Client: My target is a DUF892 family protein from Mucilaginibacter: MTFYTQFSGYLNQLYCAESHLVERLSEICTHPDFEDSRSLIDNFYQNAEGRCSVLESIYALTDLDYSFMCCKDLIGFMENAFDNILNTRDNIIERNLALLYYLNITNAVAVSSLKSIELLMTGLNDDRIINLLNIYQSENKTDLHLSLLCEQIRSHQGLVSVKTT

The starting antibody Fv is: VH: EVQLVESGGGLVQPGGSLRLSCAASGFEKPLNAVHWVRQAPGKGLEWVASINTDLDDISYADSVKGRFTISADTSKNTAYLQMNSLRAEDTAVYYCARPEFVPGPSSGDILAYWGQGTLVTVSS VL: DIQMTQSPSSLSASVGDRVTITCRASQSISYYLAWYQQKPGKAPKLLIYSASTLQSGVPSRFSGSRSGTDFTLTISSLQPEDFATYYCQQYYDYPFTFGQGTKVEIK

Modelled complex:
Amino acid sequence: MTFYTQFSGYLNQLYCAESHLVERLSEICTHPDFEDSRSLIDNFYQNAEGRCSVLESIYALTDLDYSFMCCKDLIGFMENAFDNILNTRDNIIERNLALLYYLNITNAVAVSSLKSIELLMTGLNDDRIINLLNIYQSENKTDLHLSLLCEQIRSHQGLVSVKTT
Amino acid sequence: EVQLVESGGGLVQPGGSLRLSCAASGFEKPLNAVHWVRQAPGKGLEWVASINTDLDDISYADSVKGRFTISADTSKNTAYLQMNSLRAEDTAVYYCARPEFVPGPSSGDILAYWGQGTLVTVSS
Amino acid sequence: DIQMTQSPSSLSASVGDRVTITCRASQSISYYLAWYQQKPGKAPKLLIYSASTLQSGVPSRFSGSRSGTDFTLTISSLQPEDFATYYCQQYYDYPFTFGQGTKVEIK
Repeated sequence: MTFYTQFSGYLNQLYCAESHLVERLSEICTHPDFEDSRSLIDNFYQNAEGRCSVLESIYALTDLDYSFMCCKDLIGFMENAFDNILNTRDNIIERNLALLYYLNITNAVAVSSLKSIELLMTGLNDDRIINLLNIYQSENKTDLHLSLLCEQIRSHQGLVSVKTT
Repeated sequence: EVQLVESGGGLVQPGGSLRLSCAASGFEKPLNAVHWVRQAPGKGLEWVASINTDLDDISYADSVKGRFTISADTSKNTAYLQMNSLRAEDTAVYYCARPEFVPGPSSGDILAYWGQGTLVTVSS
Repeated sequence: DIQMTQSPSSLSASVGDRVTITCRASQSISYYLAWYQQKPGKAPKLLIYSASTLQSGVPSRFSGSRSGTDFTLTISSLQPEDFATYYCQQYYDYPFTFGQGTKVEIK
């Protein structure tokens, strides 16, 4: 029971972070103010949506229930980070730094939650859940997409620096 | 057809006890989460308690804390509200409700499914 | 505890009228606001969740909006079956709390 409850709790945290990411990226991926980064935002969105779909399959297999009340503090933190993206959207450099911060914190929550889940899985004997978690990890392109966003931000800063000289 | 059915209401004297049941049927998932909401005669709605058994999350309104105990037996697809030390102000129709969990940061625990209610009357 | 202040307490309107009910939260609750309809002797029925998302099976004449901590339920063209009491509810933090209700009477 204790391991099953702990597994459920960390799975809830992981799903919370990924669901928040999917919804918030879907709000900006077609927005005119984000045209300069639309392709990259769409890559983050499509990858996150795929990861959420895999987690939903785990919920379907286990008959577990989830609750955003059990991750309310996390959601509040992520909402504040996302609001900063919207508050700075008039300045591409500041906005893209805020976007990078938001994506990094959501990824850190997902990575940390998954590490705990993986330790708990050695006590659960269900190969179907293990296979779905492996698919979740193997389909995750977040590090690649974060690198591309970092390169885009450096390019914008370089252009500003060149103009002052 | 999905359905929630409350039972166990009735007339009881102050200081007495009752146990309410909420039986679920027709749902694809076991009853892992339930809320109790009450309504005094001619009054508004008051949230009483909630449980999510998968996450070990139990919460109570201050007005019932220490007197009421919420529980669920997923093998019987039934939730319970044990009400002790009943007072006149506990007189109400008691509804059970099942949350629907919809993905997204603004969805939360919405009360999409409700039973018909069961009347509890606390009077001398 | 988050207080939900609902107004008006009651109103009378004719079929076809536009009806607006307001609800104010005592603190930020983000989009965690639901609207319920309750007819006499019946359980509440969920109309709107996430402040503005219409529940499946609810007529499109119902809508919800948010401005900061102020929330609005609108019935664009009141029908005879809309005679009921309406409640807002926050589900941002425990304890979940309801407004006191708005009774809608049809003239």

How does it sit?

Consultant: The structures and binding effects here are all computed, with nothing measured. HC and LC mark the antibody's heavy and light chains, each numbered sequentially. The HC loops gather around the target's Asp63 to Ser67 loop and neighboring helices, while LC CDR3 rests on target Met69 and Lys72.

Client: HC Asp54, in CDR2, touches target Leu64 and hydrogen-bonds with Ser8 and the Asp65 backbone. How would affinity compare with Asp54Ser?

Consultant: Predicted affinity is higher, so this variant becomes the parent for further mutations. Serine keeps those contacts, and HC Asp109 gains a bond to the target's Phe68 backbone. Removing a negative charge near target Asp63 and Asp65 probably eases repulsion.

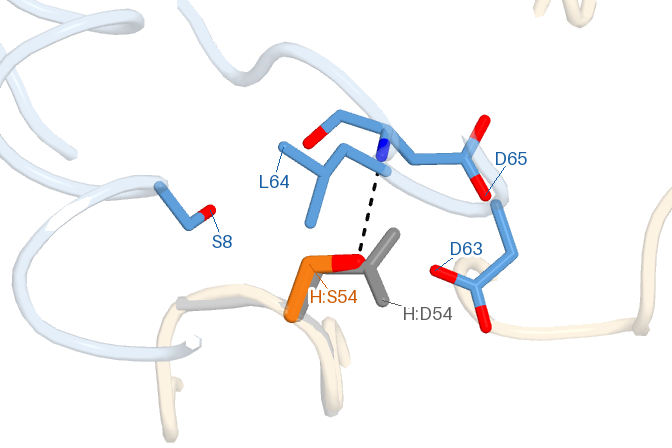
HC Asp54Ser, with the old side chain gray, the new one orange, and target Ser8, Asp63, Leu64 and Asp65 blue. Only one of the repeated predictions is pictured each time, with dashes for its possible hydrogen bonds; some don't hold up in repeat predictions, and the text doesn't count them.

Client: LC Tyr32, in CDR1, lies against target Phe68 and Ile75. True or false: Tyr32Ala weakens binding.

Consultant: True, it is predicted to be far weaker, with no reliable placement. Alanine probably leaves that hydrophobic patch uncovered.

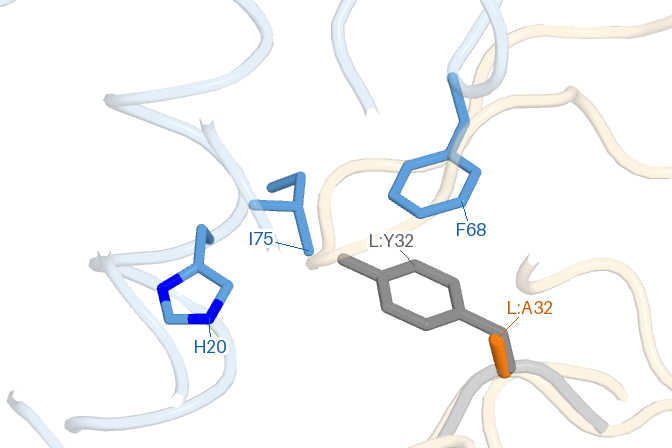
LC Tyr32Ala, overlaid on the parent's pose, with target His20, Phe68 and Ile75.

Client: HC Arg98, in CDR3, forms a salt bridge with target Asp65. Would Arg98Gly outperform the parent?

Consultant: No, it is expected to underperform badly, and no convincing complex emerges. Glycine cannot pair with the acid and may also loosen the loop's base.

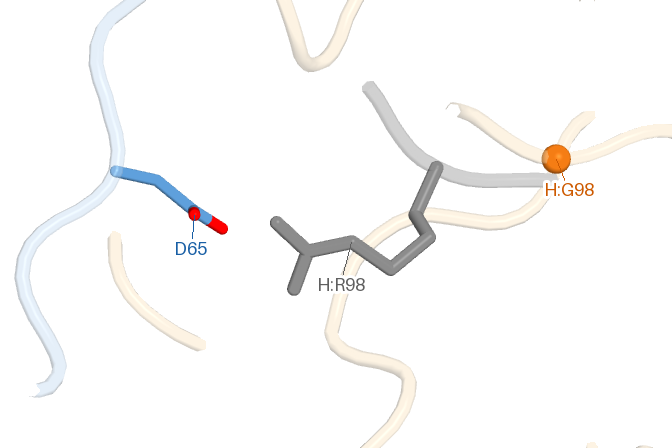
HC Arg98Gly with target Asp65.

Client: Imagine only LC Tyr32Phe, at the ring touching target Phe68 and Ile75. How does affinity compare?

Consultant: It is modelled as lower. Both contacts survive, but the HC loses contacts with target Ser8 and Ser19. The hydroxyl may help seat this parent, though no local contact shows how.

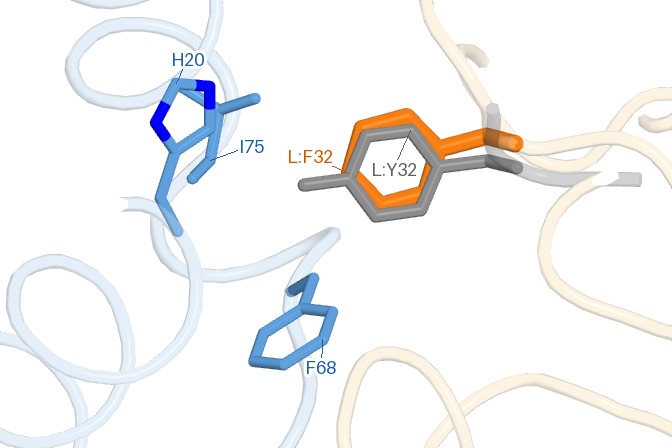
LC Tyr32Phe with target His20, Phe68 and Ile75.

Client: In HC CDR3, the Gly104 backbone bonds to target Tyr15, and HC Gly108 grazes target Tyr66 and Phe68. Is Gly104Phe/Gly108Glu a weaker binder?

Consultant: Yes, much weaker in the prediction, without a dependable pose. The loop may need glycine's smallness or flexibility, but either mutation could be responsible.

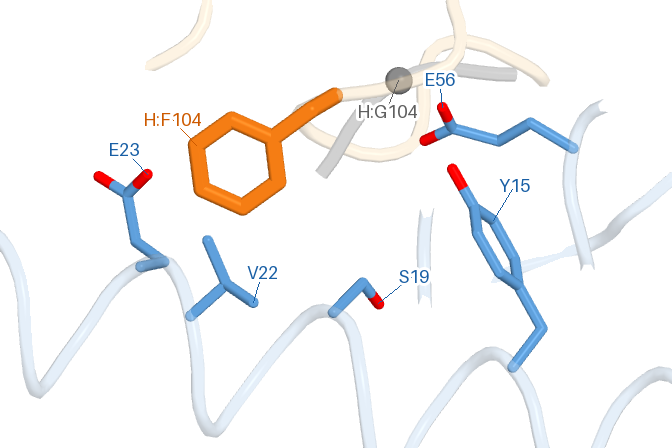
HC Gly104Phe with target Tyr15, Ser19, Glu23 and Glu56.

Client: LC Ser50, in CDR2, has no consistent target contact. True or false: Ser50Val would beat the parent.

Consultant: False, they are predicted to roughly tie, so the parent stays. Valine finds no lasting partner either, which probably explains the tolerance.

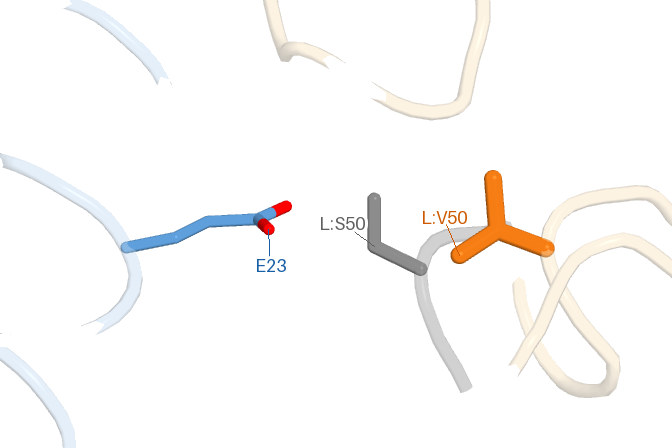
LC Ser50Val with target Glu23.

Client: HC Gly108 skims target Tyr66 and Phe68, while LC Tyr91 skims target Phe68 and Met69. How would HC Gly108Ile/LC Tyr91Leu compare?

Consultant: Computed affinity is far lower, and the docking is uncertain. A branched side chain may crowd HC CDR3, although the LC mutation could also contribute.

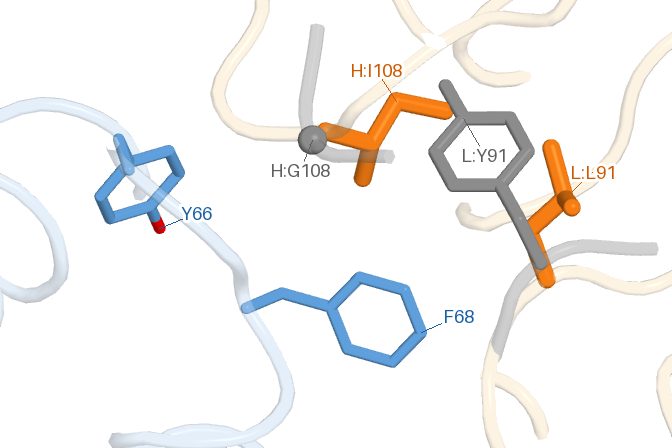
HC Gly108Ile/LC Tyr91Leu with target Tyr66 and Phe68.

Client: HC Asn32, in CDR1, bonds to the target's Asp63 backbone, and LC Tyr32 covers target Phe68 and Ile75. Does HC Asn32Arg/LC Tyr32Phe weaken binding?

Consultant: Yes, predicted binding falls sharply. Arginine adds a salt bridge to Asp63, but HC bonds to target Leu64 and Ser8 disappear. The LC mutation alone costs less, suggesting that arginine's bulk disturbs its neighbors.

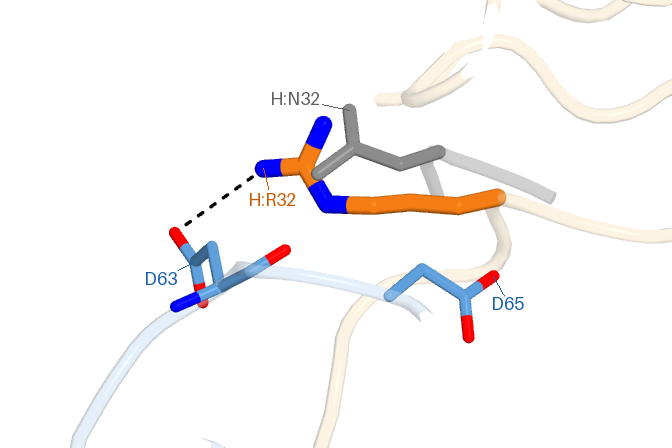
HC Asn32Arg with target Asp63 and Asp65.

Client: HC Ser54 bonds with target Ser8 and Asp65. Would HC Ser54Tyr/LC Tyr32His, again changing the ring on Phe68 and Ile75, outperform the parent?

Consultant: No, it is expected to underperform. Tyrosine leans on target Asp63 and Leu64 but loses both hydrogen bonds, while histidine keeps only Phe68. Either loss could matter.

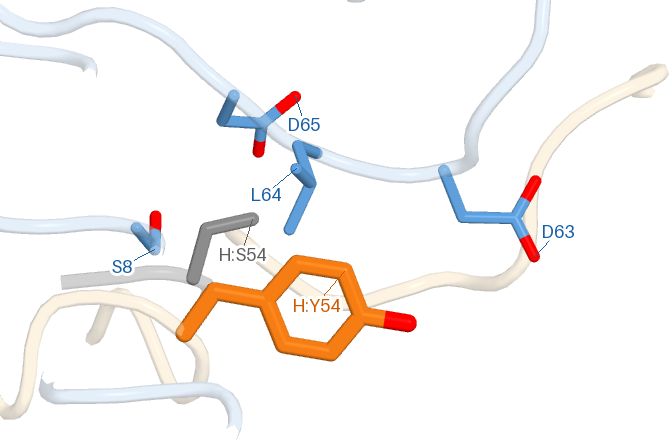
HC Ser54Tyr with target Ser8, Asp63, Leu64 and Asp65.

Client: Suppose HC Arg98Asn replaces the salt-bridge partner of target Asp65. What happens to affinity?

Consultant: It is predicted to drop. Asparagine makes no stable target contact, and a new bond from HC Asn52 to Asp65 apparently cannot compensate. Together with the glycine variant, this suggests the charge pair matters.

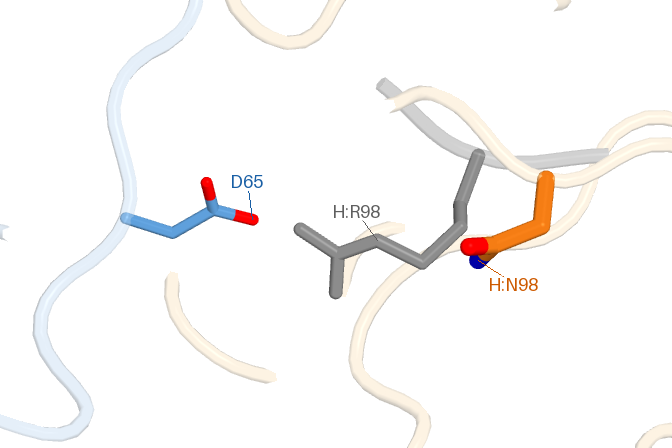
HC Arg98Asn with target Asp65.

Client: HC Pro105, in CDR3, sits against target Ser19, Val22 and Glu23. True or false: Pro105Lys weakens binding.

Consultant: True, modelled binding is weaker. Lysine only brushes target Tyr15, and HC Gly104 loses its bond there. Giving up the packing against this helix is the likely cost.

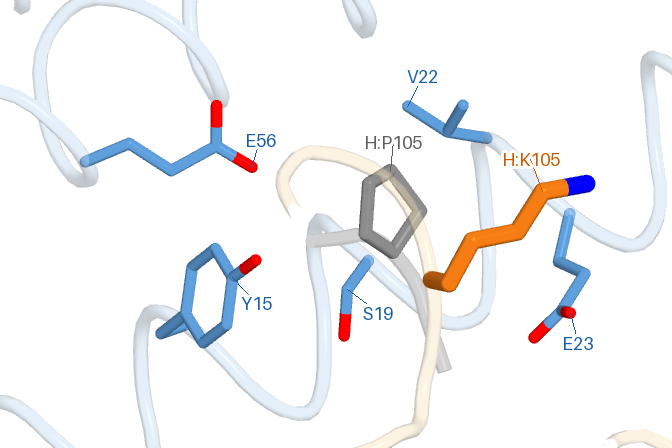
HC Pro105Lys with target Tyr15, Ser19, Val22 and Glu23.

Client: In LC CDR3, Tyr91 lightly touches target Phe68 and Met69, and LC Phe96 rests on Met69. Would Tyr91Phe/Phe96Leu beat the parent?

Consultant: No, predicted binding is about level, and the parent is kept. Both replacements preserve those contacts, so Met69 seems to accept another hydrophobic partner.

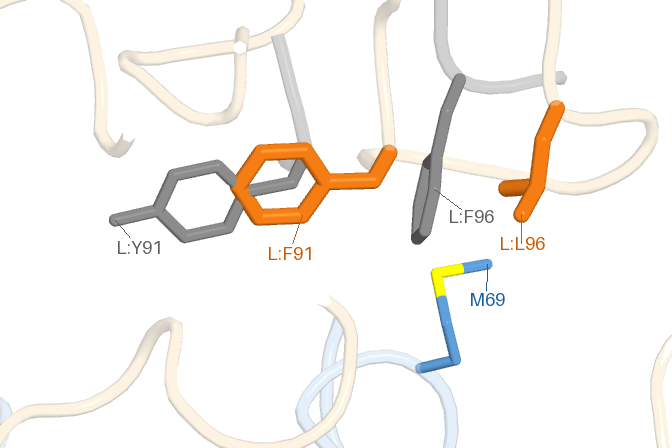
LC Tyr91Phe/Phe96Leu with target Met69.

Client: Take the proline on target Ser19, Val22 and Glu23, and the tyrosine on Phe68 and Ile75. How does HC Pro105Phe/LC Tyr32Arg compare?

Consultant: Computed affinity is higher, making this the new parent. Phenylalanine spans target Ser19, His20, Glu23, Arg24, Phe68 and Ile75, while arginine retains Phe68. The new ring may take over the patch that tyrosine covered, but neither mutation is assessed alone.

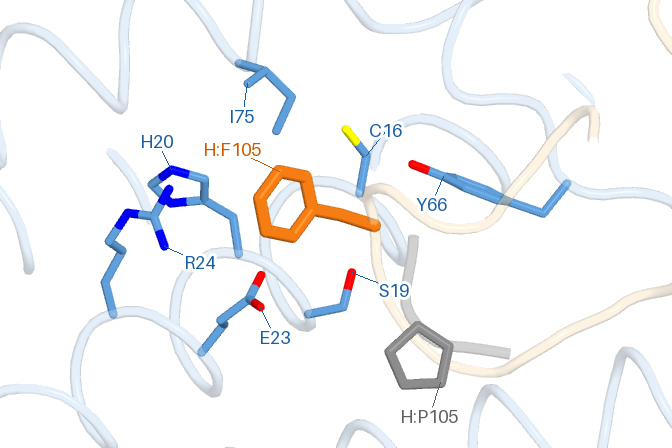
HC Pro105Phe, with the earlier binder overlaid on the new pose, beside target Ser19, His20, Glu23, Arg24 and Ile75.

Client: HC Phe105 now spans that surface, and HC Gly108 just reaches target Tyr66. Does Phe105Arg/Gly108Val weaken binding?

Consultant: Yes, by a large predicted margin. Arginine pairs with target Glu23 and valine contacts Asp65 through Ser67, but the antibody shifts and HC CDR2 loses target Ser8 and Asn12. Losing the ring, crowding the loop, or both may be responsible.

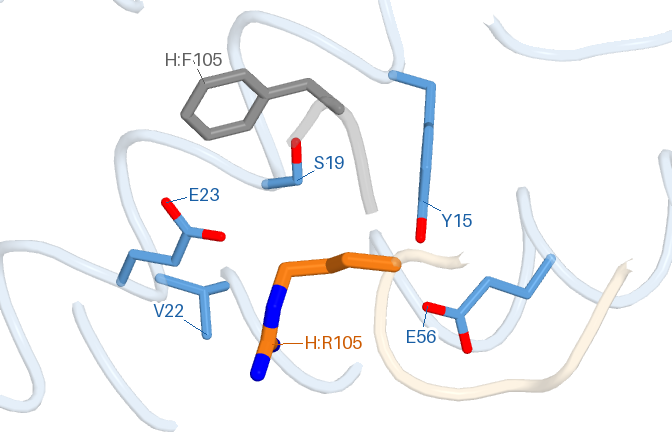
HC Phe105Arg, with the earlier binder overlaid on the new pose, beside target Tyr15, Ser19, Glu23 and Glu56.

Client: HC Pro30, in CDR1, rests against target Asp63. True or false: Pro30Ser would outperform the parent.

Consultant: True, it is expected to bind better and becomes the parent. Serine bonds to Asp63 through both backbone and side chain, probably suiting the acid better than proline, which cannot donate hydrogen bonds. Elsewhere, bonds form from HC Ser106 to target Glu23 and LC Ser30 to target Arg24, though LC Asp93 loses its salt bridge to target Lys72.

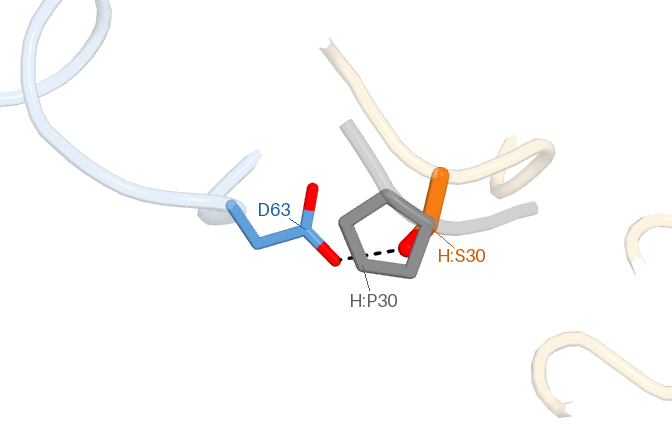
HC Pro30Ser with target Asp63.

Client: HC Pro103, in CDR3, touches target Glu56. How would affinity compare with Pro103Ile?

Consultant: It is predicted to be far lower. Isoleucine still touches Glu56, but those new bonds to Glu23 and Arg24 vanish. Proline's rigidity may hold the loop in shape.

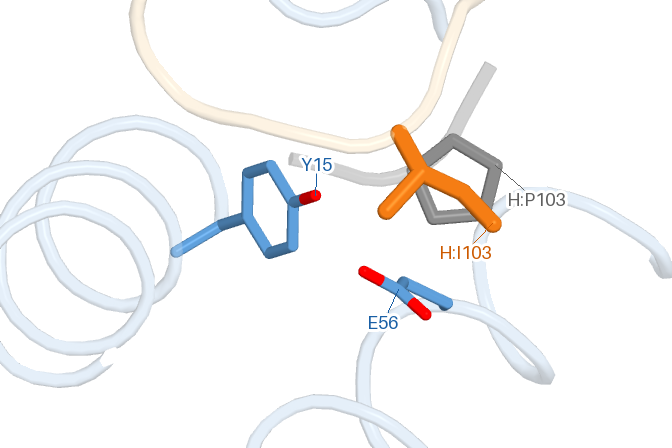
HC Pro103Ile with target Tyr15 and Glu56.

Client: Which design comes out best?

Consultant: The one carrying HC Pro30Ser/Asp54Ser/Pro105Phe and LC Tyr32Arg, which has a confidently modelled interface and is predicted to bind far better than the start: VH: EVQLVESGGGLVQPGGSLRLSCAASGFEKSLNAVHWVRQAPGKGLEWVASINTSLDDISYADSVKGRFTISADTSKNTAYLQMNSLRAEDTAVYYCARPEFVPGFSSGDILAYWGQGTLVTVSS VL: DIQMTQSPSSLSASVGDRVTITCRASQSISYRLAWYQQKPGKAPKLLIYSASTLQSGVPSRFSGSRSGTDFTLTISSLQPEDFATYYCQQYYDYPFTFGQGTKVEIK

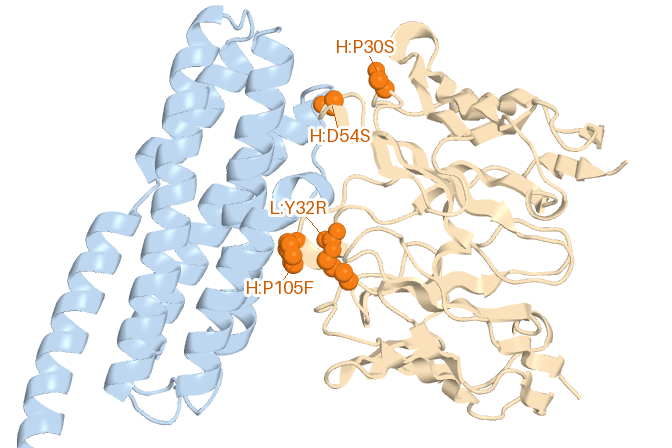
The final complex, with the target pale blue, the binder pale orange and side chains differing from the start as orange spheres.

Client: What does this target want from a binder?

Consultant: Around the target's acidic Asp63 and Asp65, the predictions favor small, neutral hydrogen-bonding residues at HC 30, 32 and 54, plus the positive charge of HC Arg98. They favor an aromatic ring over target Phe68 and Ile75, supplied by HC Phe105 alongside LC Arg32. HC Leu55 and Phe101 add hydrophobic packing, as do LC Tyr94 and Phe96 on target Met69.

They also favor keeping HC Pro103 and, less certainly, HC Gly104 and Gly108, which change only in paired mutations. They argue against an acid at HC 54, long positive side chains at HC 32 or 105, and gaining a local contact at the expense of the HC CDR2 hold on target Ser8.